The binder covers a patch on a DUF1330 domain-containing protein from Methylobacteriaceae. The patch runs along a helix, across the neighbouring strands and into the adjoining loops, mixing hydrophobic side chains with charged ones.

Target sequence: MPNGYWIARIAVTDPERYGAYVRALPAVVERFGGRFLVFGGRQDAVEGDVKPRNVVVAFDDYETARACWQSQEYVEVAKLRAGAAEVDVVIVEGVGS

The starting design is a minibinder of 87 residues with three helices: NAPAEFTERQLRRYARWLIRVLREIIEEFEAGEGSIQAAQVFINEIHEVRRNFRAAGVRPSRELSRLLARAERAKRAFIRRKRAEAQ

The two are predicted to dock like this:
């Protein structure tokens, strides 16, 4: 089964308010078996219009990645980042192993 | 490297908040509770804050370094205990 992924590009505009989202996020992601592969970190903007923060979460499959995103638990956590960050998020299926 | 994206004041407030949260996570591990991923997430956030301080030309605090070392030790001890419980 190929993994499902959240791939997020983020520009944080209010890091204190964004911090509430950061605090609450791992419990929700873990409830759906999600694994943080990238959570911020050093980056090199090598081509195109890039945002300064990246997040990648892996799930056991595409359907689980979608279910976590659509869950009431995540919807409530996502409200915490409203107005504190600009986000571009894609949910995508991996190539598999 | 990209220039700093936050003011020094924003970074100091965020860093203080993150340090408090990571202390809470360490206490959970010492109590036999907690999440390995949550700890790694907050360790990574402190590393990112330190990088942003450096990009802004501001010296990172010694408290961040001590807390990171403590968090890594607590995380390793927690993982060992969880592995032993699964046996």
């Amino acid at each position: 089964m190929p993994n499902g992924y959240w791939i997020a590009r983020i520009a944080v505009t209010d890091p204190e308010r964004y911090g509430a989202y950061v605090r609450a996020l791992p419990a929700v992601v873990e409830r759906f078996g999600g694994r943080f592969l990238v959570f911020g970190g050093r980056q090199d903007a090598v081509e195109g219009d890039v945002k300064p923060r990246n997040v990648v979460v892996a799930f056991d499959d595409y359907e689980t990645a979608r279910a976590c995103w659509q869950s009431q638990e995540y919807v409530e956590v996502a409200k915490l980042r409203a107005g504190a960050a600009e986000v571009d998020v894609v949910i995508v299926e991996g190539v598999g192993s | 490297n990209a220039p700093a994206e936050f003011t020094e004041r924003q970074l100091r407030r965020y860093a203080r908040w993150l340090i408090r949260v990571l202390r809470e996570i360490i206490e959970e591990f010492e109590a036999g509770e907690g999440s390995i991923q949550a700890a790694q997430v907050f360790i990574n956030e402190i590393h990112e804050v330190r990088r942003n301080f450096r990009a802004a030309g501001v010296r990172p605090s010694r408290e961040l370094s001590r807390l990171l070392a403590r968090a890594e030790r607590a995380k390793r001890a927690f993982i060992r205990r969880k592995r032993a419980e699964a046996q």

Every structure and binding effect here is a computed prediction, presumably a reasonable guess, and none has been measured. All mutations are in the binder, and each mutant is compared with the parent sequence, the best design up to that point.

## Mutant 1

Arg13, in the binder's first helix, forms a salt bridge with the target's Glu16. What happens on changing arginine 13 to tyrosine?

Result: The predicted effect is negative. Tyr13 only grazes that glutamate, and losing the charge pairing is the likely cost.

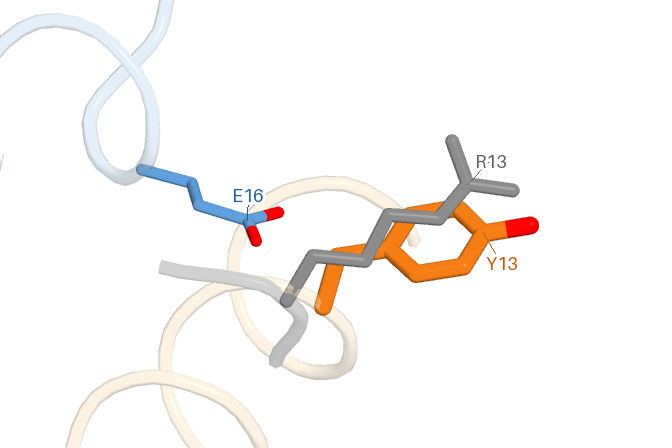
Arginine 13 to tyrosine by the target's Glu16, the old binder overlaid on the new pose, with the old side chain gray, the new orange and the target blue. Here and below, any dashes link polar atoms that lie close in one sampled model; some don't hold up in repeat predictions, and the text doesn't count them.

## Mutant 2

In the binder's opening loop, Glu5 rests on the target's Pro52, and Phe6 on its Val12 and Pro15. How do glutamate 5 to tryptophan and phenylalanine 6 to tyrosine fare together?

Result: The predicted effect is neutral. Both new rings keep the old partners, which may explain the tolerance, although binder Ala38 leaves the target's Pro26.

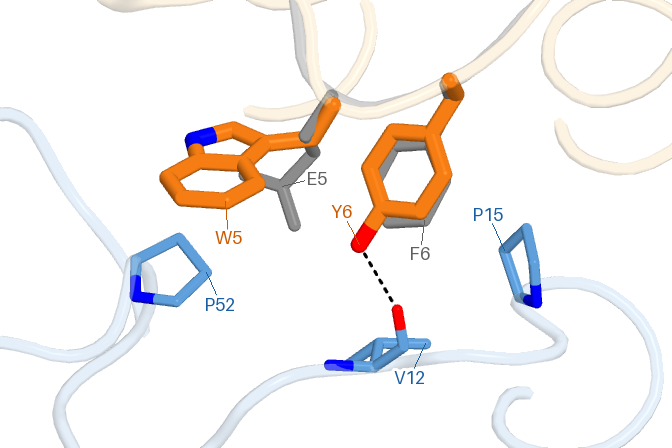
Glutamate 5 to tryptophan and phenylalanine 6 to tyrosine, with the target's Val12, Pro15 and Pro52.

## Mutant 3

What if the ring lying on the target's Val12 and Pro15 becomes a flexible chain, through phenylalanine 6 to methionine?

Result: Here the predicted effect is negative. Met6 scarcely reaches the target's Pro15, and binder Glu5, Arg13 and Val21 lose contacts too. A flat ring probably seats this end of the binder better.

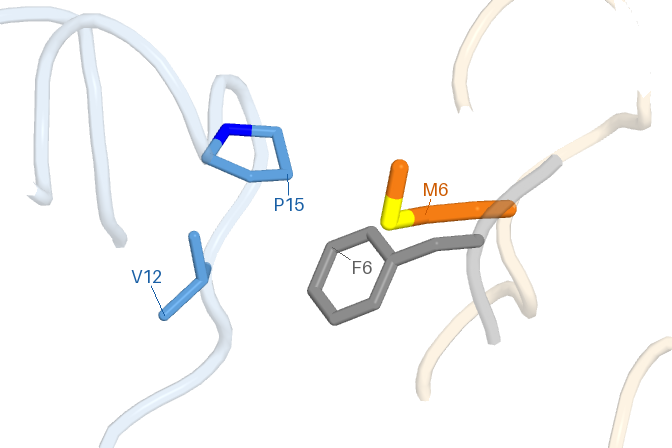
Phenylalanine 6 to methionine, with the target's Val12 and Pro15.

## Mutant 4

Trp17, in the first helix, lies against the target's Gly19 and Ala20. What follows from tryptophan 17 to phenylalanine?

Result: The predicted effect is positive, and this mutant becomes the parent sequence. Phe17 packs only on the target's Gly19, so the contacts do not explain the gain. Perhaps a smaller ring fits more easily against the target's helix.

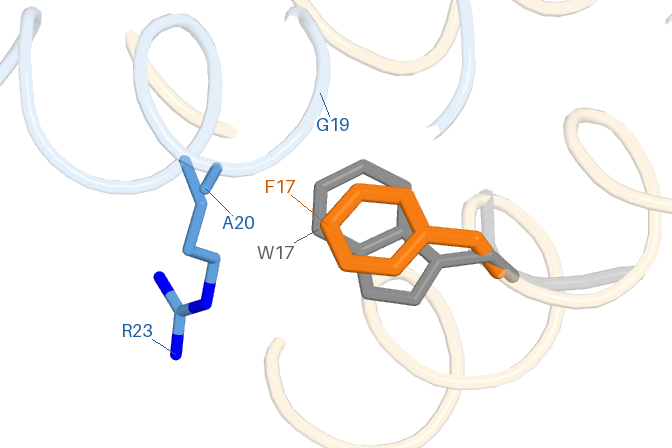
Tryptophan 17 to phenylalanine, with the target's Gly19, Ala20 and Arg23.

## Mutant 5

Ala77, in the third helix, has no lasting contact with the target. Does alanine 77 to glutamate matter?

Result: The predicted effect is negligible. Glu77 also stays clear, presumably too distant for its charge to count.

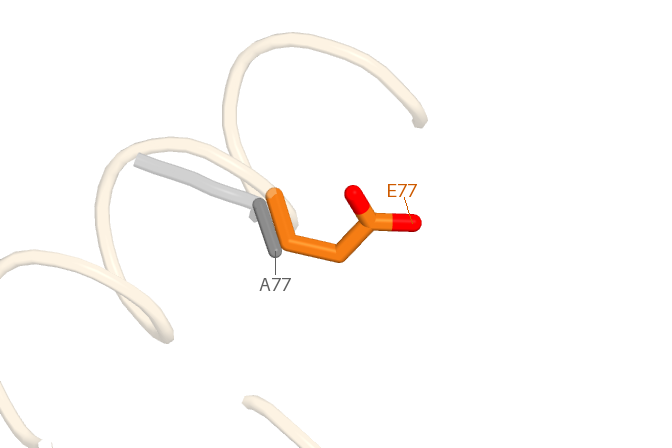
Alanine 77 to glutamate, with no target residue near enough to draw.

## Mutant 6

Arg51, in the second helix, leans on the target's Gly41 and Arg42. What does arginine 51 to asparagine do?

Result: Its predicted effect is negative. Asn51 loses touch with the target, although binder Gln10 gains a hydrogen bond to the backbone of target Thr13. In this parent sequence, arginine's reach seems to supply useful packing.

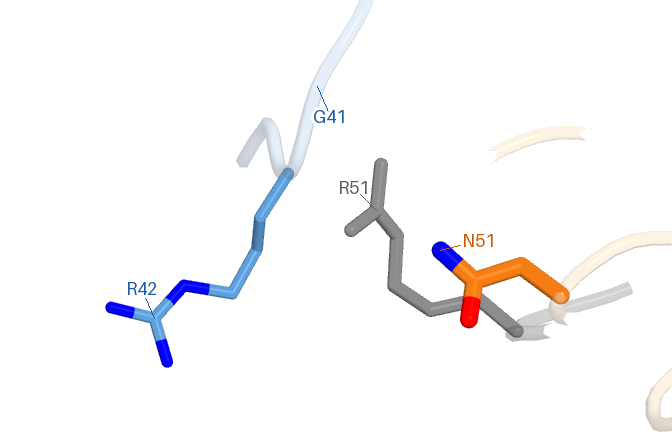
Arginine 51 to asparagine, with the target's Gly41 and Arg42.

## Mutant 7

Binder Tyr14 touches target Pro15, binder Glu24 pairs with target Arg23, and binder Phe42 packs on target Val22 and Arg23. Binder Gln37 contacts the target's Glu30 and Arg35 and hydrogen-bonds to its Gly34 and Phe36 backbone. What comes of combining tyrosine 14 to leucine, glutamate 24 to phenylalanine, glutamine 37 to serine and phenylalanine 42 to tryptophan?

Result: The predicted effect is strongly negative, and the binder cannot be placed reliably. Serine may be too short to replace glutamine's hydrogen bonds, but no single mutation can be blamed.

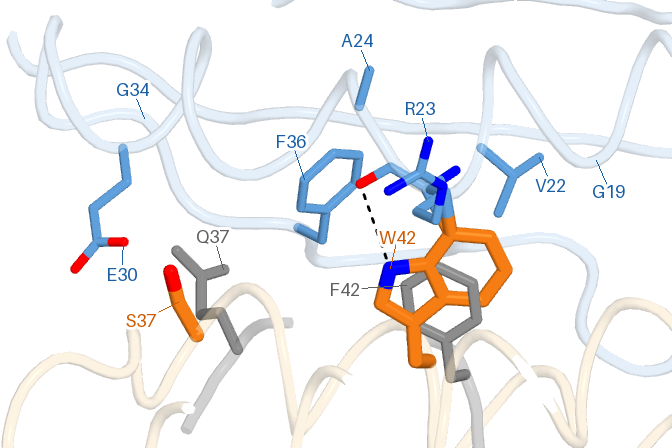
Phenylalanine 42 to tryptophan and glutamine 37 to serine, with target residues including Val22, Arg23, Glu30 and Phe36.

## Mutant 8

Phe42, in the second helix, sits on the target's Val22 and Arg23, while Lys75, in the third, makes no steady contact. How about phenylalanine 42 to tyrosine with lysine 75 to leucine?

Result: A positive effect is predicted, and both mutations enter the parent sequence. Tyr42 hydrogen-bonds to the side chain and backbone of target Arg23 and packs on it and target Pro26. Leu75 stays away, so the added hydroxyl is the likelier cause, though it is not tested alone. Elsewhere, binder Tyr14 and Phe17 gain packing on target Glu16, while binder Glu24 loses its salt bridge and Arg51 loosens.

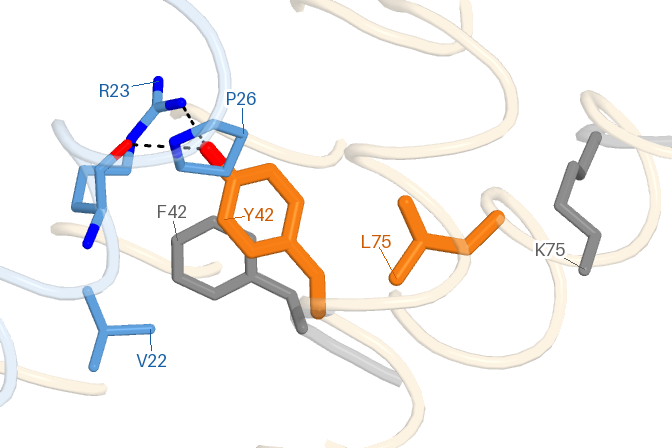
Phenylalanine 42 to tyrosine and lysine 75 to leucine, with the target's Val22, Arg23 and Pro26.

## Mutant 9

Binder Val41 nestles among the target's Pro26, Phe36 and Phe39, and binder Phe6 covers its Val12 and Pro15. What about phenylalanine 6 to leucine plus valine 41 to glutamine?

Result: The predicted effect is large and negative, with no dependable binding arrangement. Burying a polar amide in a hydrophobic patch is plausibly costly, but losing the ring at position 6 may contribute.

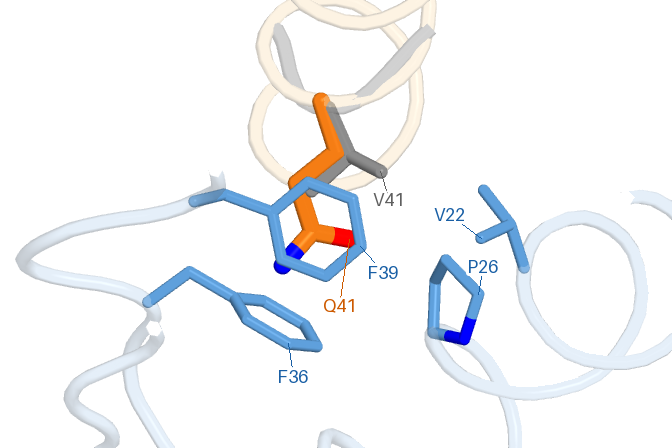
Valine 41 to glutamine, overlaid on the earlier design's pose, with the target's Val22, Pro26, Phe36 and Phe39.

## Mutant 10

Binder Arg51 now only brushes the target's Gly41 and Arg42. What does reversing its charge, arginine 51 to aspartate, bring?

Result: The predicted effect is neutral. Asp51 makes no steady contact. Unlike in mutant 6, there is apparently little packing left to lose.

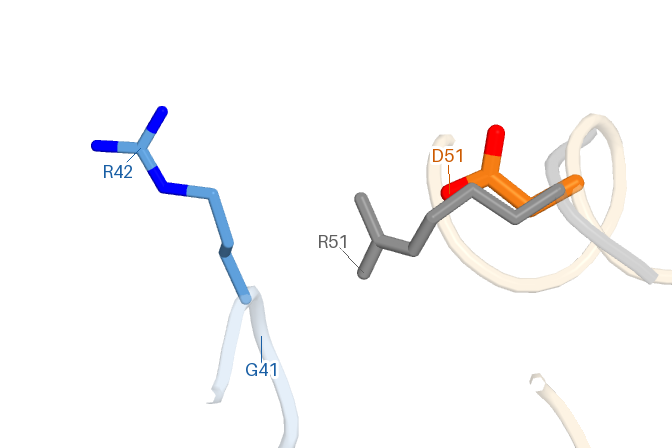
Arginine 51 to aspartate, with the target's Gly41 and Arg42.

## Mutant 11

Glu48, in the second helix, hydrogen-bonds to the backbone of target Gly41. How does glutamate 48 to asparagine compare?

Result: The predicted effect is negligible. Asn48 bonds instead to the target's Phe39 and Gly40 backbone, and binder Arg51 also bonds to that glycine, while binder Ala38 leaves target Pro26. The exchanges seem to balance.

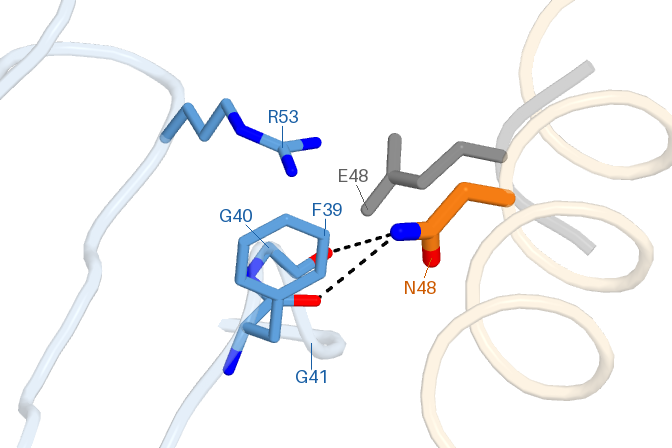
Glutamate 48 to asparagine, with the target's Phe39, Gly40, Gly41 and Arg53.

## Mutant 12

Binder Glu45 packs on the target's Val22 and Phe39 and forms a salt bridge with its Arg53; binder Glu48 bonds to the target's Gly41 backbone. What results from glutamate 45 to glycine with glutamate 48 to glutamine?

Result: Together, their predicted effect is negative. Gln48 hydrogen-bonds to target Gly40 and Arg53, but Gly45 touches nothing steadily, and binder Tyr42 slips off target Pro26. Glycine is the likelier culprit, since it removes packing and charge and tends to destabilize helices.

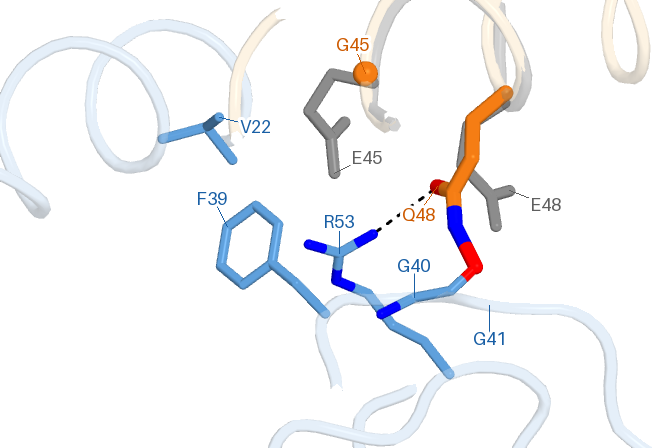
Glutamate 45 to glycine and glutamate 48 to glutamine, with target residues including Val22, Phe39, Gly40 and Arg53.

## Mutant 13

With binder Arg51 still skimming the target's Gly41 and Arg42, what does arginine 51 to glutamine do?

Result: No real effect is predicted. Gln51 holds no contact, again suggesting that this parent sequence depends little on the position.

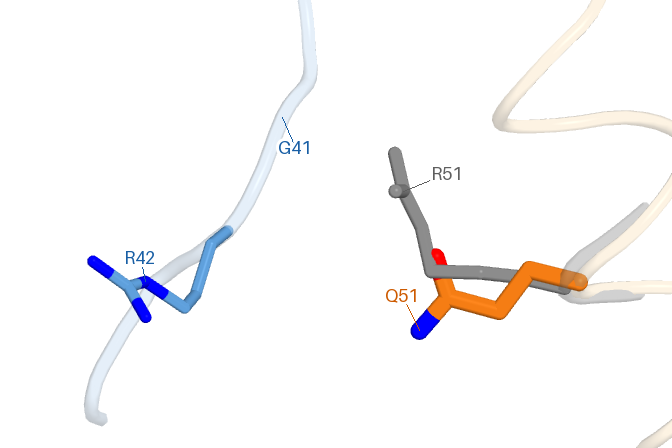
Arginine 51 to glutamine, with the target's Gly41 and Arg42.

## Mutant 14

What happens when the side chain bonded to the target's Gly41 backbone shrinks, through glutamate 48 to serine?

Result: The predicted effect is neutral. Ser48 hardly meets the target's Gly40 and Arg53. Binder Arg51 may compensate by bonding to the target's Gly40 backbone and packing on its Arg42.

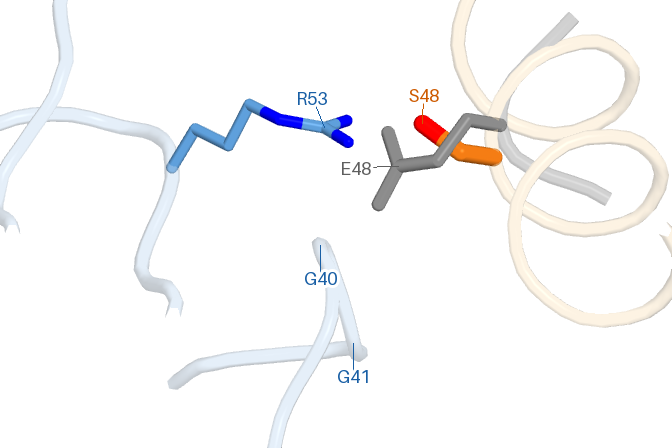
Glutamate 48 to serine, with the target's Gly40, Gly41 and Arg53.

## Mutant 15

Binder Phe17 covers target Glu16, Gly19 and Ala20, and binder Glu24 grazes target Arg23. Binder Gln37 bonds to the target's Gly34 and Phe36 backbone, and binder Glu45 pairs with its Arg53. What follows from phenylalanine 17 to tyrosine, glutamate 24 to tryptophan, glutamine 37 to tyrosine and glutamate 45 to isoleucine?

Result: The predicted effect is sharply negative. Tyr17 adds backbone hydrogen bonds and Trp24 packs on target Arg23, but binder Ile25 and Glu28 lose that arginine. Tyr37 drops the bond to target Gly34, and Ile45 loses the salt bridge, which binder Glu48 takes up. The lost polar contacts may outweigh the gains, though the blame cannot be divided.

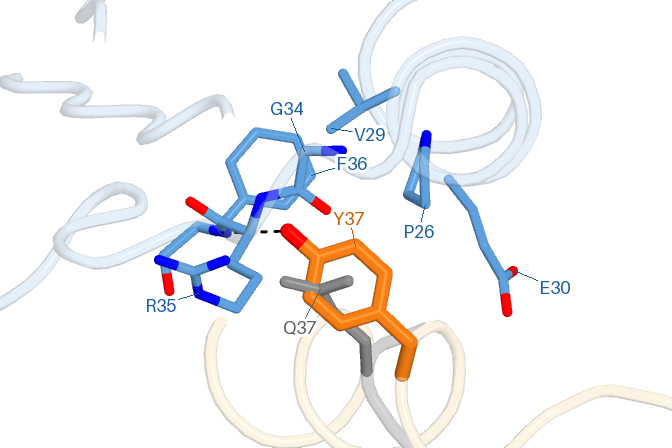
Glutamine 37 to tyrosine, with target residues including Glu30, Gly34, Arg35 and Phe36.

## Mutant 16

Binder Pro3 and Arg50 make no steady contact, Asn44 just reaches target Phe39, and Glu48 bonds to target Gly41. How do proline 3 to isoleucine, asparagine 44 to glutamine, glutamate 48 to asparagine and arginine 50 to leucine fare?

Result: The predicted effect is positive, and all four join the parent sequence. Gln44 packs on target Phe39, Asn48 bonds to the target's Phe39 and Gly40 backbone, and binder Arg51 also bonds to that glycine. Ile3 and Leu50 stay clear. Asn48 alone is neutral, so the longer Gln44 may help, but its share is untested.

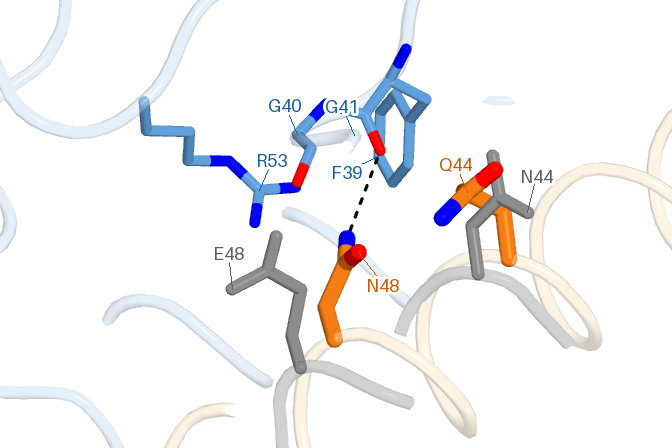
Asparagine 44 to glutamine and glutamate 48 to asparagine, with the target's Phe39, Gly40, Gly41 and Arg53.

## Mutant 17

Binder Phe6, Arg13 and Tyr14 lie along the target's Val12, Pro15 and Glu16, Arg13 only lightly, and binder Glu45 pairs with target Arg53. What comes of phenylalanine 6 to lysine, arginine 13 to asparagine, tyrosine 14 to phenylalanine and glutamate 45 to leucine?

Result: A large negative effect is predicted. Lys6, Asn13 and Leu45 hold no contacts, Phe14 keeps only target Pro15, and binder Glu5 and Gln10 let go. Weakening separate anchors at once probably explains the drop.

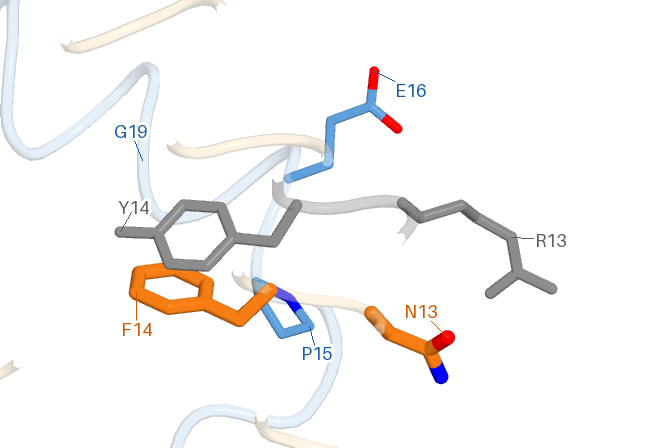
Tyrosine 14 to phenylalanine and arginine 13 to asparagine, with the target's Pro15, Glu16 and Gly19.

## Mutant 18

Binder Glu5 and Phe6 touch the target's Pro52, Val12 and Pro15, binder Phe17 lies on the target's helix, and binder Gln37 bonds to its Gly34 and Phe36 backbone. What about glutamate 5 to arginine, phenylalanine 6 to isoleucine, phenylalanine 17 to tyrosine and glutamine 37 to lysine?

Result: The predicted effect is negative. Arg5 loses contact, Ile6 retains only target Pro15, and Lys37 merely rests on target Glu30. Tyr17 bonds to the target's Gly19 and Ala20 backbone, apparently too little to offset these losses.

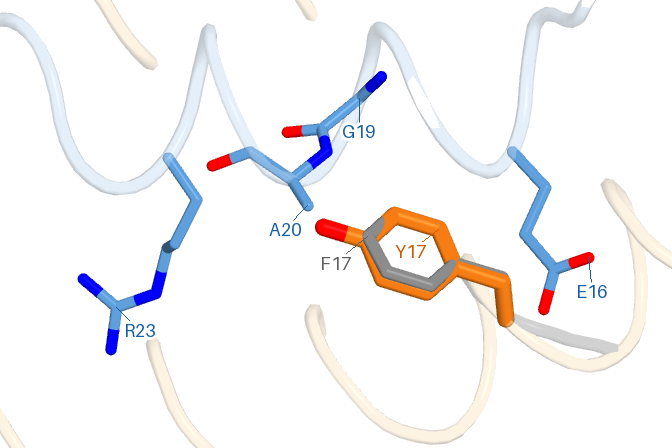
Phenylalanine 17 to tyrosine, with the target's Glu16, Gly19, Ala20 and Arg23.

## Mutant 19

Glu24, in the first helix, makes only glancing contact with target Arg23. What does glutamate 24 to aspartate change?

Result: The predicted effect is neutral. Asp24 keeps the charge and the faint contact, so presumably little is at stake.

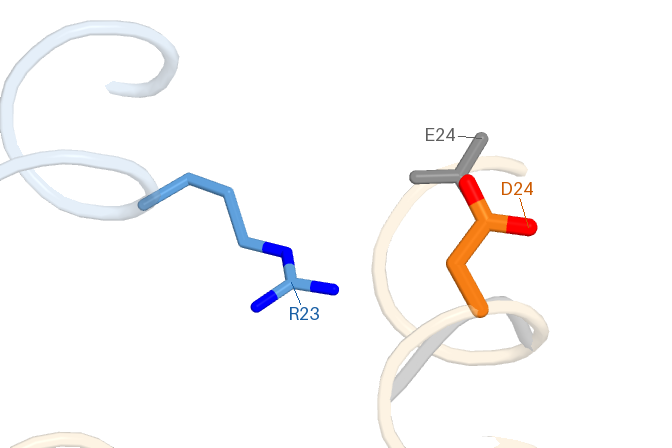
Glutamate 24 to aspartate, with the target's Arg23.

## What the predictions favor

The best design is mutant 16, which also carries the mutations of mutants 4 and 8. It is predicted to bind far better than the starting design, with a confidently modelled interface.

Final sequence: NAIAEFTERQLRRYARFLIRVLREIIEEFEAGEGSIQAAQVYIQEIHNVLRNFRAAGVRPSRELSRLLARAERALRAFIRRKRAEAQ

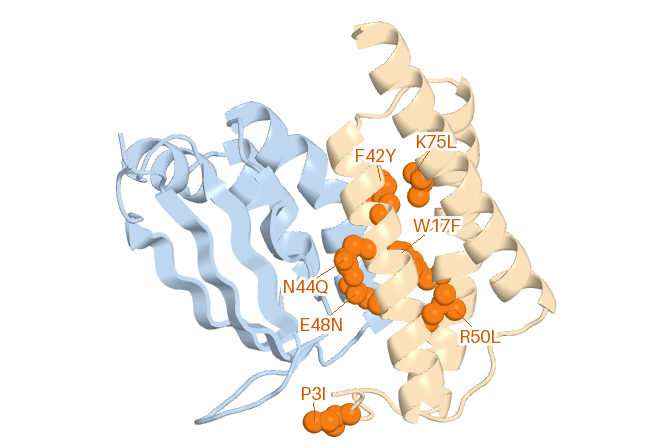
The final complex, with the target pale blue, the binder pale orange and side chains that differ from the start as orange spheres.

Along the target's helix and the loop before it, the predictions favor aromatic side chains. Binder position 6 suits phenylalanine or tyrosine over target Val12 and Pro15, and position 17 prefers phenylalanine to tryptophan over target Gly19. Binder Tyr42 packs on and hydrogen-bonds to target Arg23, which also pairs with binder Glu28.

Across the strands, the favored pattern is hydrophobic Val41 against the target's Pro26, Phe36 and Phe39, bordered by polar side chains. Binder Gln37 and Asn48 bond to target backbone, Gln44 covers target Phe39, and Glu45 pairs with target Arg53. Positions 48 and 77 tolerate the single substitutions tried, as do 24 and 51 once their contacts are faint.

The predictions argue against removing the ring at position 6, or breaking the salt bridge at 13 while it is present. Replacing Gln37, Val41 or Glu45 also looks risky, although that evidence comes only from combined mutations.